Mutating a nanobody against a YdhG-like protein

The target is a YdhG-like domain-containing protein from Hyphomonadaceae, with the sequence: MSKAALAAPTVEAAFDAFPPPARAYLLQLRGLILTTAQETQGVGPLTETLKWGEPAYLTAATKSGTTIRLGWKPAAPNTAQLLVHCSTTLVNDWRERYADKLAFSGTRAIDLDITAPLPRAELAHCIAMALTYHARKPAK

The starting nanobody, numbered sequentially along its chain, is: DVQLQESGGGLVQAGGSLRLSCAASGSLSSIGFVGWWRQAPGKEREFVARIDRDGDIYLADSVKGRFTISIDSAENTLALQMNRLKPEDTAVYYCFAINETVYWGQGTQVTVSS

Folding the sequences together gives this model.
Amino acid sequence: MSKAALAAPTVEAAFDAFPPPARAYLLQLRGLILTTAQETQGVGPLTETLKWGEPAYLTAATKSGTTIRLGWKPAAPNTAQLLVHCSTTLVNDWRERYADKLAFSGTRAIDLDITAPLPRAELAHCIAMALTYHARKPAK
Amino acid sequence: DVQLQESGGGLVQAGGSLRLSCAASGSLSSIGFVGWWRQAPGKEREFVARIDRDGDIYLADSVKGRFTISIDSAENTLALQMNRLKPEDTAVYYCFAINETVYWGQGTQVTVSS
């Protein structure tokens, strides 16, 4: 179990509001986000908080990346989502690399089948790209 | 700050119905999730139902088909309609709202006699 920030009742309550299978899967994804941040230079400590009740991961200390949110919708009960801001190029960049391995929605989401194992290698790369999104961009 | 106050709990026989209400001091429609948890004596709290800010509803399997959750925007209240109640529905029911923090009500007791 991750030891970061789950001391905050608010984040724990958000995970508890997902159905048990989705919650279990999203906690694995949370662990991967935290591990990827530790293993990626320039990211620094993540801030774990909520955005509109969804768990959110910010590079607030370094500003190296964009916010990652974790979501689930009742209309697709076996699908969990890793969400990024729709104004980024990330989903398009990810689709170019992983269209045959990962599923995506629009410009903002990786769609993950909670009945299958977490695709750790592909997701770790996508997460690292999100957490370094601004650091990788040229200055304006 | 959001303050939440539940009402409508009480004693009811199995098969009966109750309607819980939760009055809020802030707009419920602008919050990420609003809903109900419950806690029976000696048990961990249990998720019951929620509505998100897009209006999507999720009900726990144990209450699906029997409970209905809704928001009354005019009264700024969250409601839980509980039908075909069973003794295992006996618990203290808590209203909650989650955005960047969590707000809880004080709870209302529901007792279902066999």

Every structure and effect described here is a computed prediction, and none comes from measurement.

1. Q: What happens when the starting design, our first baseline, takes I98->L + N99->L in CDR3? A: Predicted affinity decreases sharply. In the baseline, the binder's I98 lightly brushes target A13, A14, L50 and G53, and its N99 forms a backbone-to-backbone hydrogen bond with G53. The mutant cannot be placed reliably on the target. Leucine has the same backbone groups as asparagine, so any harm to that bond would be indirect, perhaps through a change in loop shape. Neither mutation can be blamed individually.

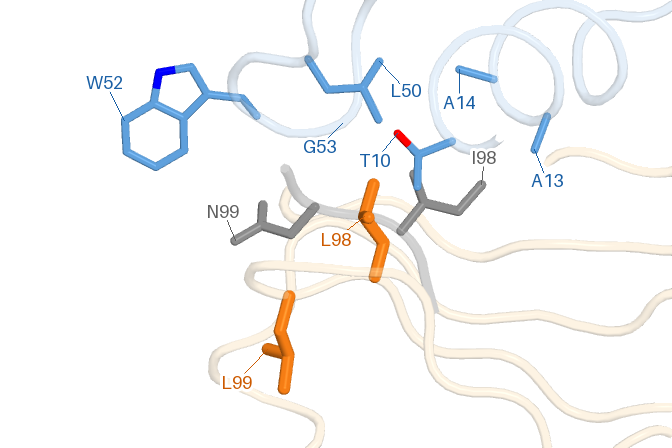
I98->L + N99->L is shown near target A13, A14, L50 and G53, with old side chains in gray, new ones in orange and target residues in blue. Each close-up shows one of several predicted models, with close polar atoms joined by dashes; only those that persist from model to model count as bonds in the text.

2. Q: How does the binder fare with G32->P in CDR1 + I98->Q in CDR3? A: It is a much poorer predicted binder. Its G32 originally grazes the target loop at W52 and G53, close to where I98 lies, and the mutant has no dependable binding position. Proline restricts a backbone that glycine leaves flexible, while glutamine brings a long polar side chain near a mostly nonpolar patch. Either could be responsible.

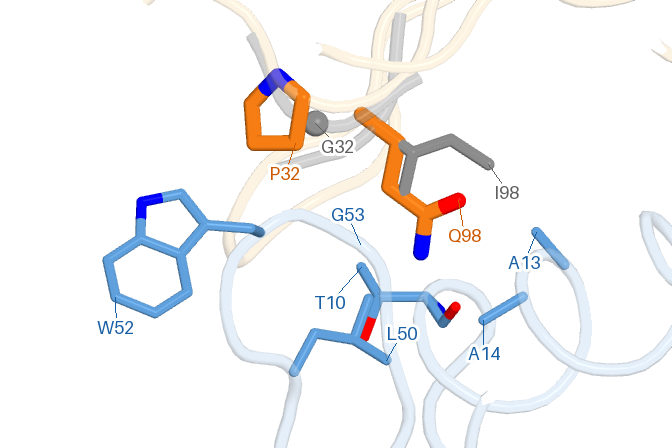
G32->P + I98->Q is laid onto the baseline pose, near target A14, L50, W52 and G53.

3. Q: What does E100->V do in CDR3? A: The predicted effect is strongly negative. The binder's E100 forms a salt bridge with K51 on a target strand, and with valine there the model finds no convincing complex. Valine has no charge to offer a lysine, and its branching near the backbone may also disturb the loop.

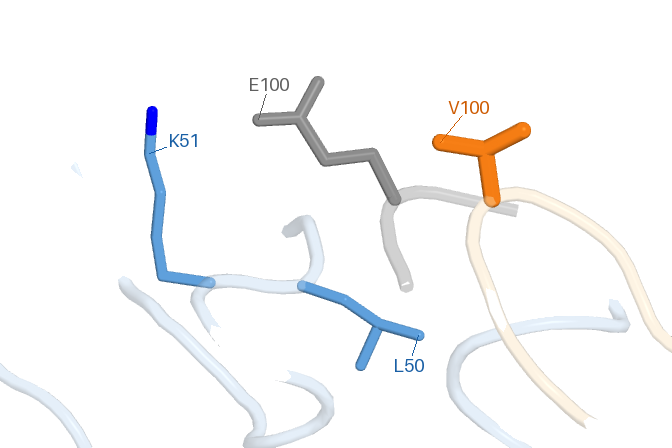
E100->V is shown beside target L50 and K51.

4. Q: Where does R50->S, in CDR2, leave the design? A: Predicted affinity falls a long way. The binder's R50 lies against target A17 and donates a hydrogen bond to its backbone. No trustworthy pose emerges with serine. It can also donate hydrogen bonds, but is probably too short to reach this partner or cover the same surface.

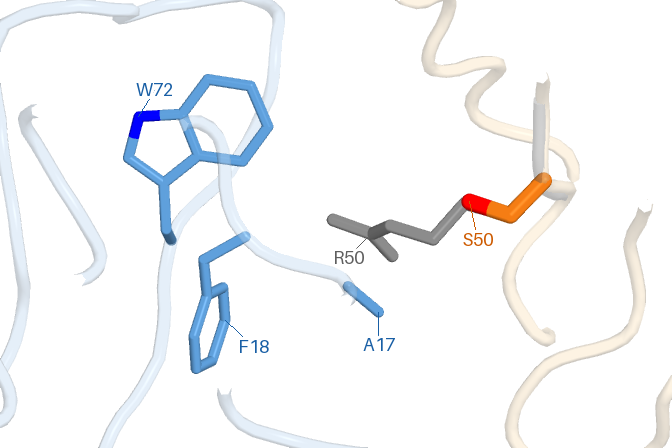
R50->S is overlaid on the baseline pose, with target A17, F18 and W72.

5. Q: What comes of G32->T in CDR1 + Y58->W in CDR2? A: This mutant is a far poorer predicted binder. In the baseline, the binder's Y58 rests against target P19 and W72, while G32 skims W52 and G53. The mutant's placement is uncertain. Both mutations add bulk at the interface, so crowding is plausible, though the pair does not reveal where.

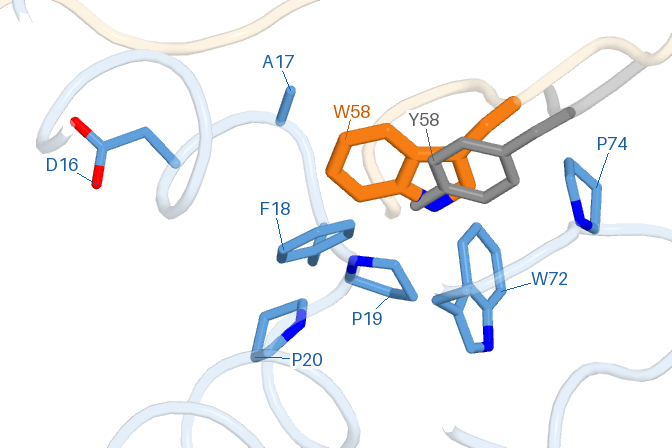
Y58->W is shown among target F18, P19, W72 and P74.

6. Q: How does CDR2 respond to R53->V + D56->V? A: The predicted effect is large and negative. The binder's R53 lies along target W52, and its D56 both pairs with the charge of K73 and touches P74. With the two valines, no binding mode stands out. Arginine offers tryptophan a long, flat, charged surface, and aspartate complements lysine. Valine does neither, so both losses may contribute.

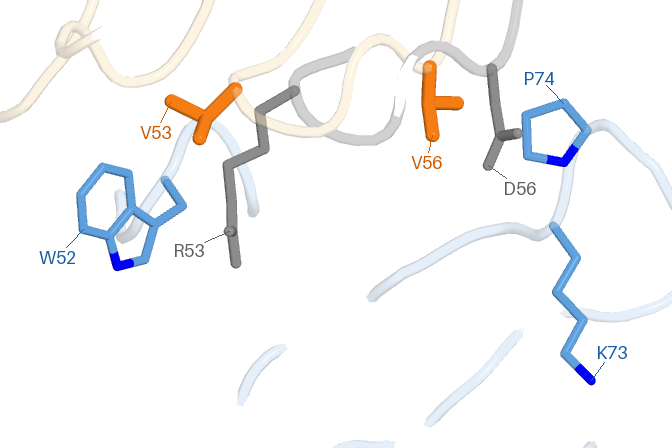
R53->V + D56->V is shown with target W52, K73 and P74.

7. Q: What follows from Y58->F in CDR2? A: Predicted affinity decreases. The binder's new phenylalanine sits against target P19 and W72 just as the tyrosine does, so the contacts do not explain the drop. The only chemical difference is the hydroxyl, which may suit a partly exposed site or help hold the ring in place.

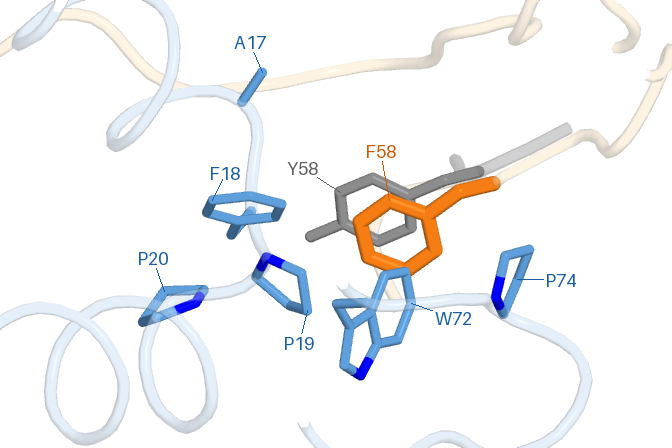
Y58->F is shown with target F18, P19, P20 and W72.

8. Q: What is the result of D54->E in CDR2 + V102->I in CDR3? A: The mutant is a better predicted binder and becomes the baseline. The binder's E54 keeps the salt bridge to target K73, and I102 keeps the contact with T10 on a target helix. Elsewhere, the binder's Y58 gains contact with target F18, and I98 settles against L50. Each mutation adds one carbon while preserving the side chain's character, which may allow a closer fit, but their contributions are not separated here.

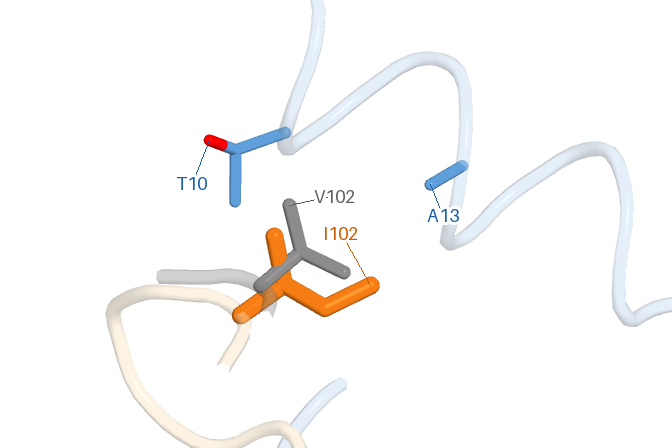
V102->I is shown next to target T10 and A13.

9. Q: How does E100->N in CDR3 compare with this baseline? A: Predicted affinity decreases greatly. The salt bridge to target K51 disappears, and the binder's N100 makes only glancing contact with T49 and L50. Its I98 also loses its hold on target A14 and L50. As with valine, a shorter, neutral residue fails to replace glutamate, and the change at I98 suggests that position 100 influences how the surrounding loop sits.

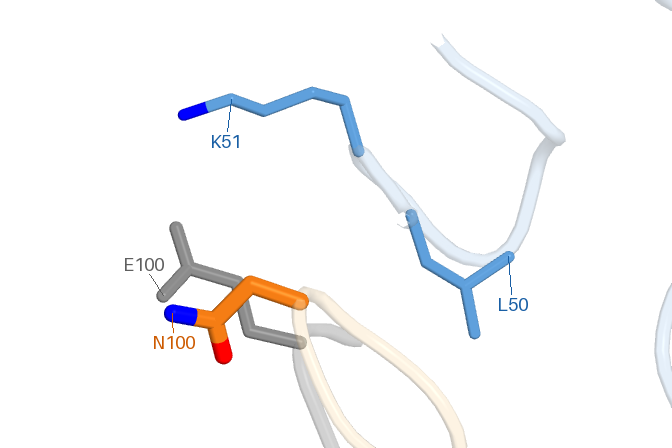
E100->N is shown near target L50 and K51.

10. Q: What about D56->A in CDR2 + E100->T in CDR3? A: The predicted effect is heavily negative. These mutations remove the binder's acidic groups facing target K73 and K51, and shrink the side chain beside P74. The model cannot settle on a complex. The other replacements of E100 suggest that threonine could account for this by itself, so the cost of D56->A remains unknown.

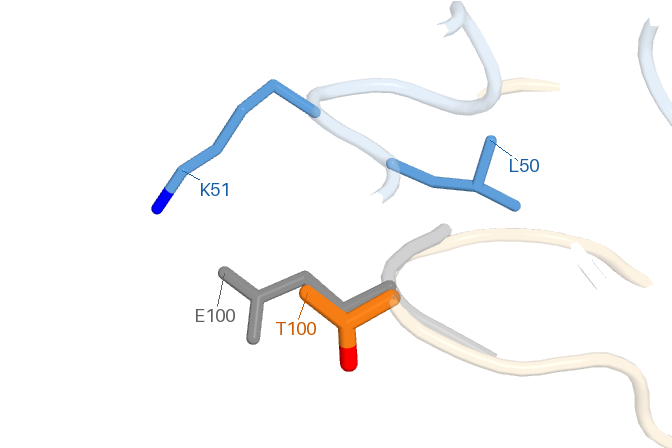
E100->T is shown alongside target L50 and K51.

11. Q: What changes with I31->F in CDR1 + I102->V in CDR3? A: Predicted affinity is essentially unchanged, and the baseline stays. The binder's I31 has no consistent target contact, and F31 only grazes W52. Its V102 meets target T10 as isoleucine does, and N99 picks up contact with W52. Either aliphatic residue appears acceptable at 102, although a small loss there could be masked by a gain from F31.

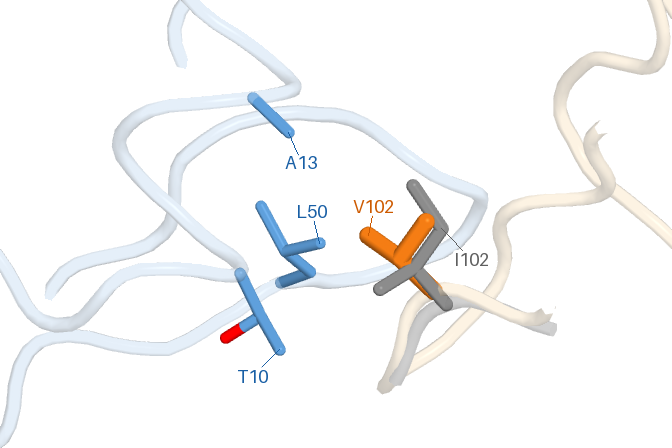
I102->V is shown with target T10, A13 and L50.

12. Q: What does G32->R alone do in CDR1? A: It gives a much poorer predicted binder. The light contact of the binder's G32 with target W52 and G53 gives way to a complex that cannot be modelled with confidence. Glycine may be needed because space is tight, or because CDR1 takes a backbone shape that other residues adopt poorly.

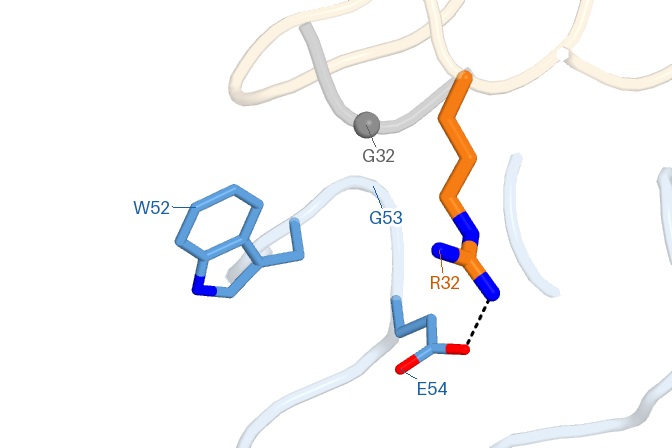
G32->R is shown facing target W52, G53 and E54.

13. Q: And G32->L, at the same CDR1 position? A: Predicted affinity again decreases steeply. Leucine might seem a natural partner for target W52, which the binder's glycine only skims, yet no reliable pose results. Since an uncharged side chain fares like arginine, size or backbone geometry is a likelier cause than charge.

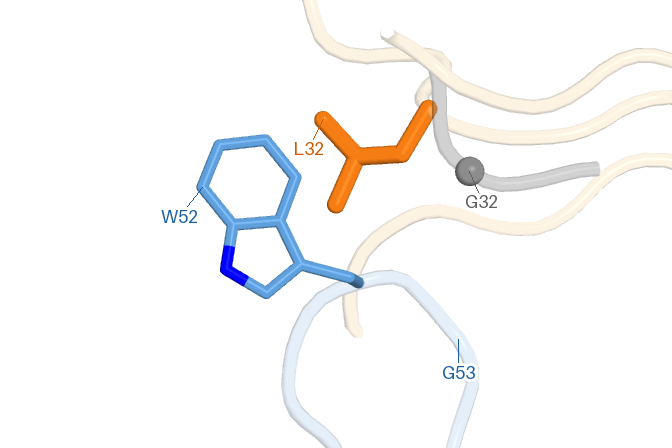
G32->L is shown beside target W52 and G53.

14. Q: How does F33->Y in CDR1 + T101->Q in CDR3 turn out? A: The predicted effect is negative. The binder's Y33 covers target G53 and E54 as F33 does, and Q101 stays, like T101, at the very edge of T10. These unchanged contacts offer no explanation. The added hydroxyl could be awkward to bury, or glutamine could alter CDR3, but neither mutation is tested alone.

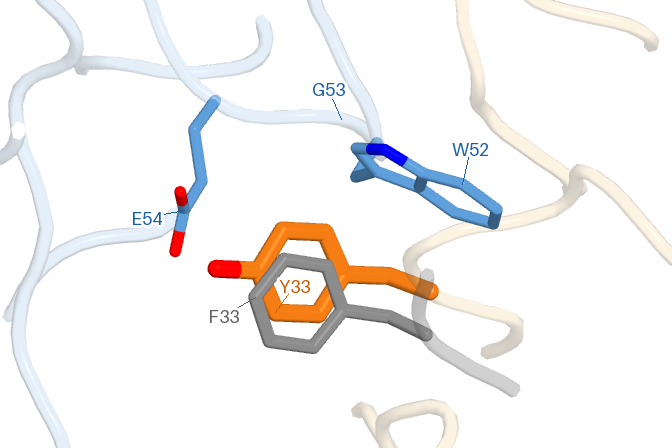
F33->Y is shown against target W52, G53 and E54.

15. Q: What do the neighboring CDR1 mutations G32->E + F33->L produce? A: Predicted affinity is far lower. In the baseline, the binder's G32 and F33 together face the target stretch from W52 to E54, whereas the mutant has no well-defined position. Leucine gives up a flat ring suited to lying over target G53, and glutamate adds bulk and charge where there was no side chain.

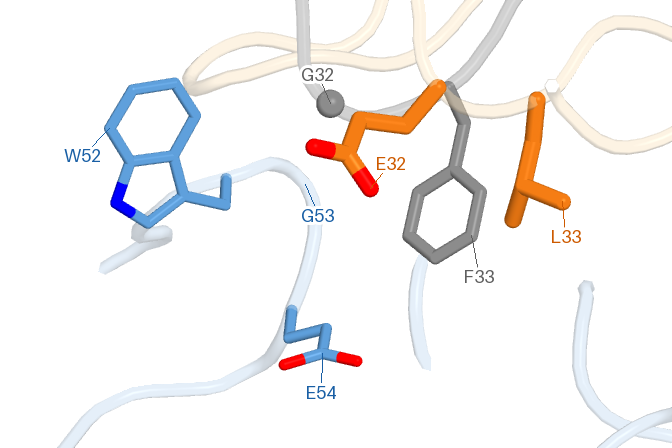
G32->E + F33->L is shown with target W52, G53 and E54.

16. Q: What does G32->E do when the binder keeps F33? A: The mutant is a far poorer predicted binder, again without a credible pose in place of glycine's contact with target W52 and G53. This mutation is therefore sufficient for a large loss, and the previous pair says little about F33->L. Positive, nonpolar and negative side chains all fare badly at 32, pointing to a need for glycine's small size or flexibility.

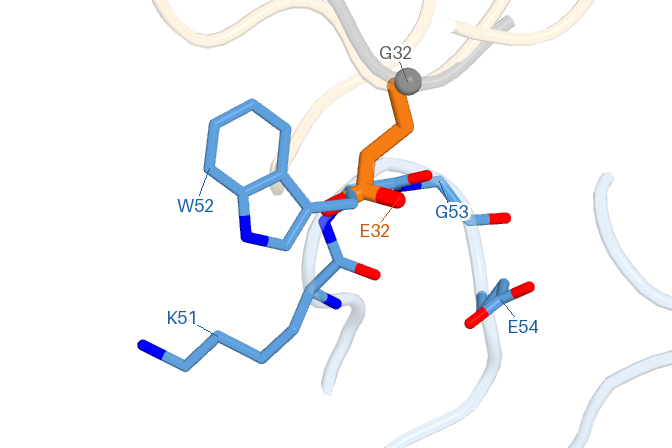
G32->E is superimposed on the baseline pose, near target K51, W52, G53 and E54.

17. Q: What is the effect of I98->S in CDR3? A: Predicted affinity increases greatly, and this mutant becomes the baseline. The binder's I98 presses against target A14, L50 and G53, while S98 only brushes W52 and G53. Meanwhile, the binder's S30 gains contact with target W52 and I102 reaches L50, although E100 loses its salt bridge with K51. A small residue may let the loops seat more comfortably. That would fit the losses with the bulkier leucine and glutamine, though each came with another mutation.

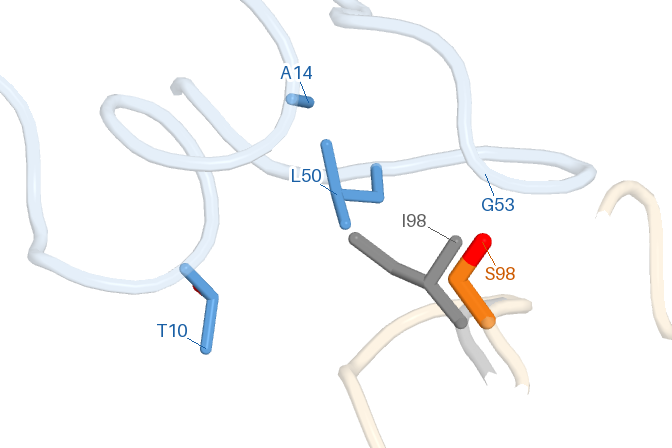
I98->S is shown among target T10, A14, L50 and G53.

18. Q: How does R50->W in CDR2 affect this baseline? A: The predicted effect is severely negative. The binder's R50 still hydrogen-bonds to the backbone of target A17 in the baseline, and the tryptophan mutant cannot be positioned with any certainty. With both a small residue and a large aromatic one faring badly, the site seems to need arginine's long, flexible reach and hydrogen-bonding tip.

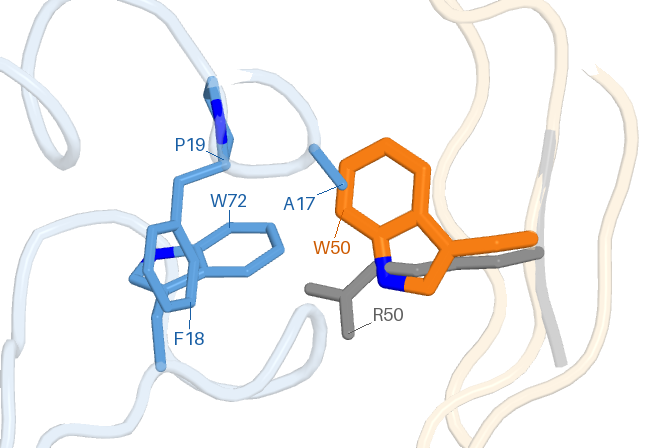
R50->W is placed on the baseline pose, with target A17, F18, P19 and W72.

The best design overall is mutant 17, which carries D54->E + I98->S + V102->I. It is a far better predicted binder than the starting nanobody, and its interface is modelled with confidence.

Its sequence is: DVQLQESGGGLVQAGGSLRLSCAASGSLSSIGFVGWWRQAPGKEREFVARIDREGDIYLADSVKGRFTISIDSAENTLALQMNRLKPEDTAVYYCFASNETIYWGQGTQVTVSS

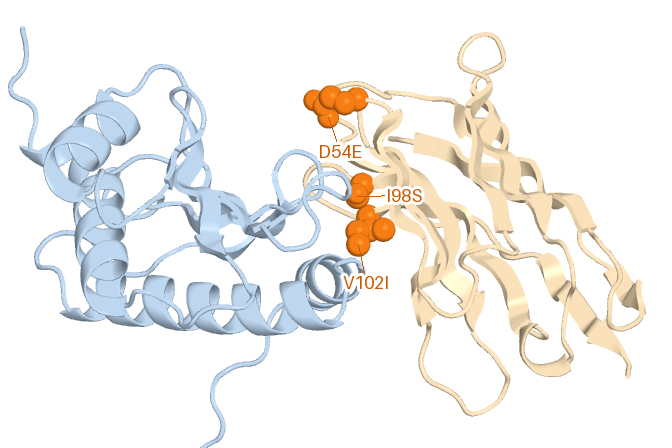
The whole final complex is shown with the target in pale blue, the binder in pale orange and the side chains that differ from the start as orange spheres.

So what does this target want from a binder? Around the target's W52, G53 and E54, the predictions favor a close fit: glycine at binder position 32, a ring at 33, and the backbone hydrogen bond from N99, with S30 and R53 against the tryptophan. They favor a small residue, serine, at 98, and an aliphatic one at 102, where isoleucine touches target T10 and L50.

Along the target's A13 to P19 stretch, the predictions favor arginine at binder position 50 for the A17 backbone, and tyrosine at 58 for A17, F18, P19 and nearby W72. The framework's W37 and F47 also cover the target helix, though neither is varied here. Target K73 is met by the binder's acidic D52 and E54, with D56 resting against P74. Glutamate remains the preferred residue at 100, but its salt bridge is absent from the best design, and no replacement is tested alongside S98.

The predictions argue against adding a side chain at binder position 32, replacing R50, removing the hydroxyl of Y58, or putting a short neutral residue at 100. Changes to F33, R53, D56 and N99 deserve caution too, although that evidence comes only from paired mutations.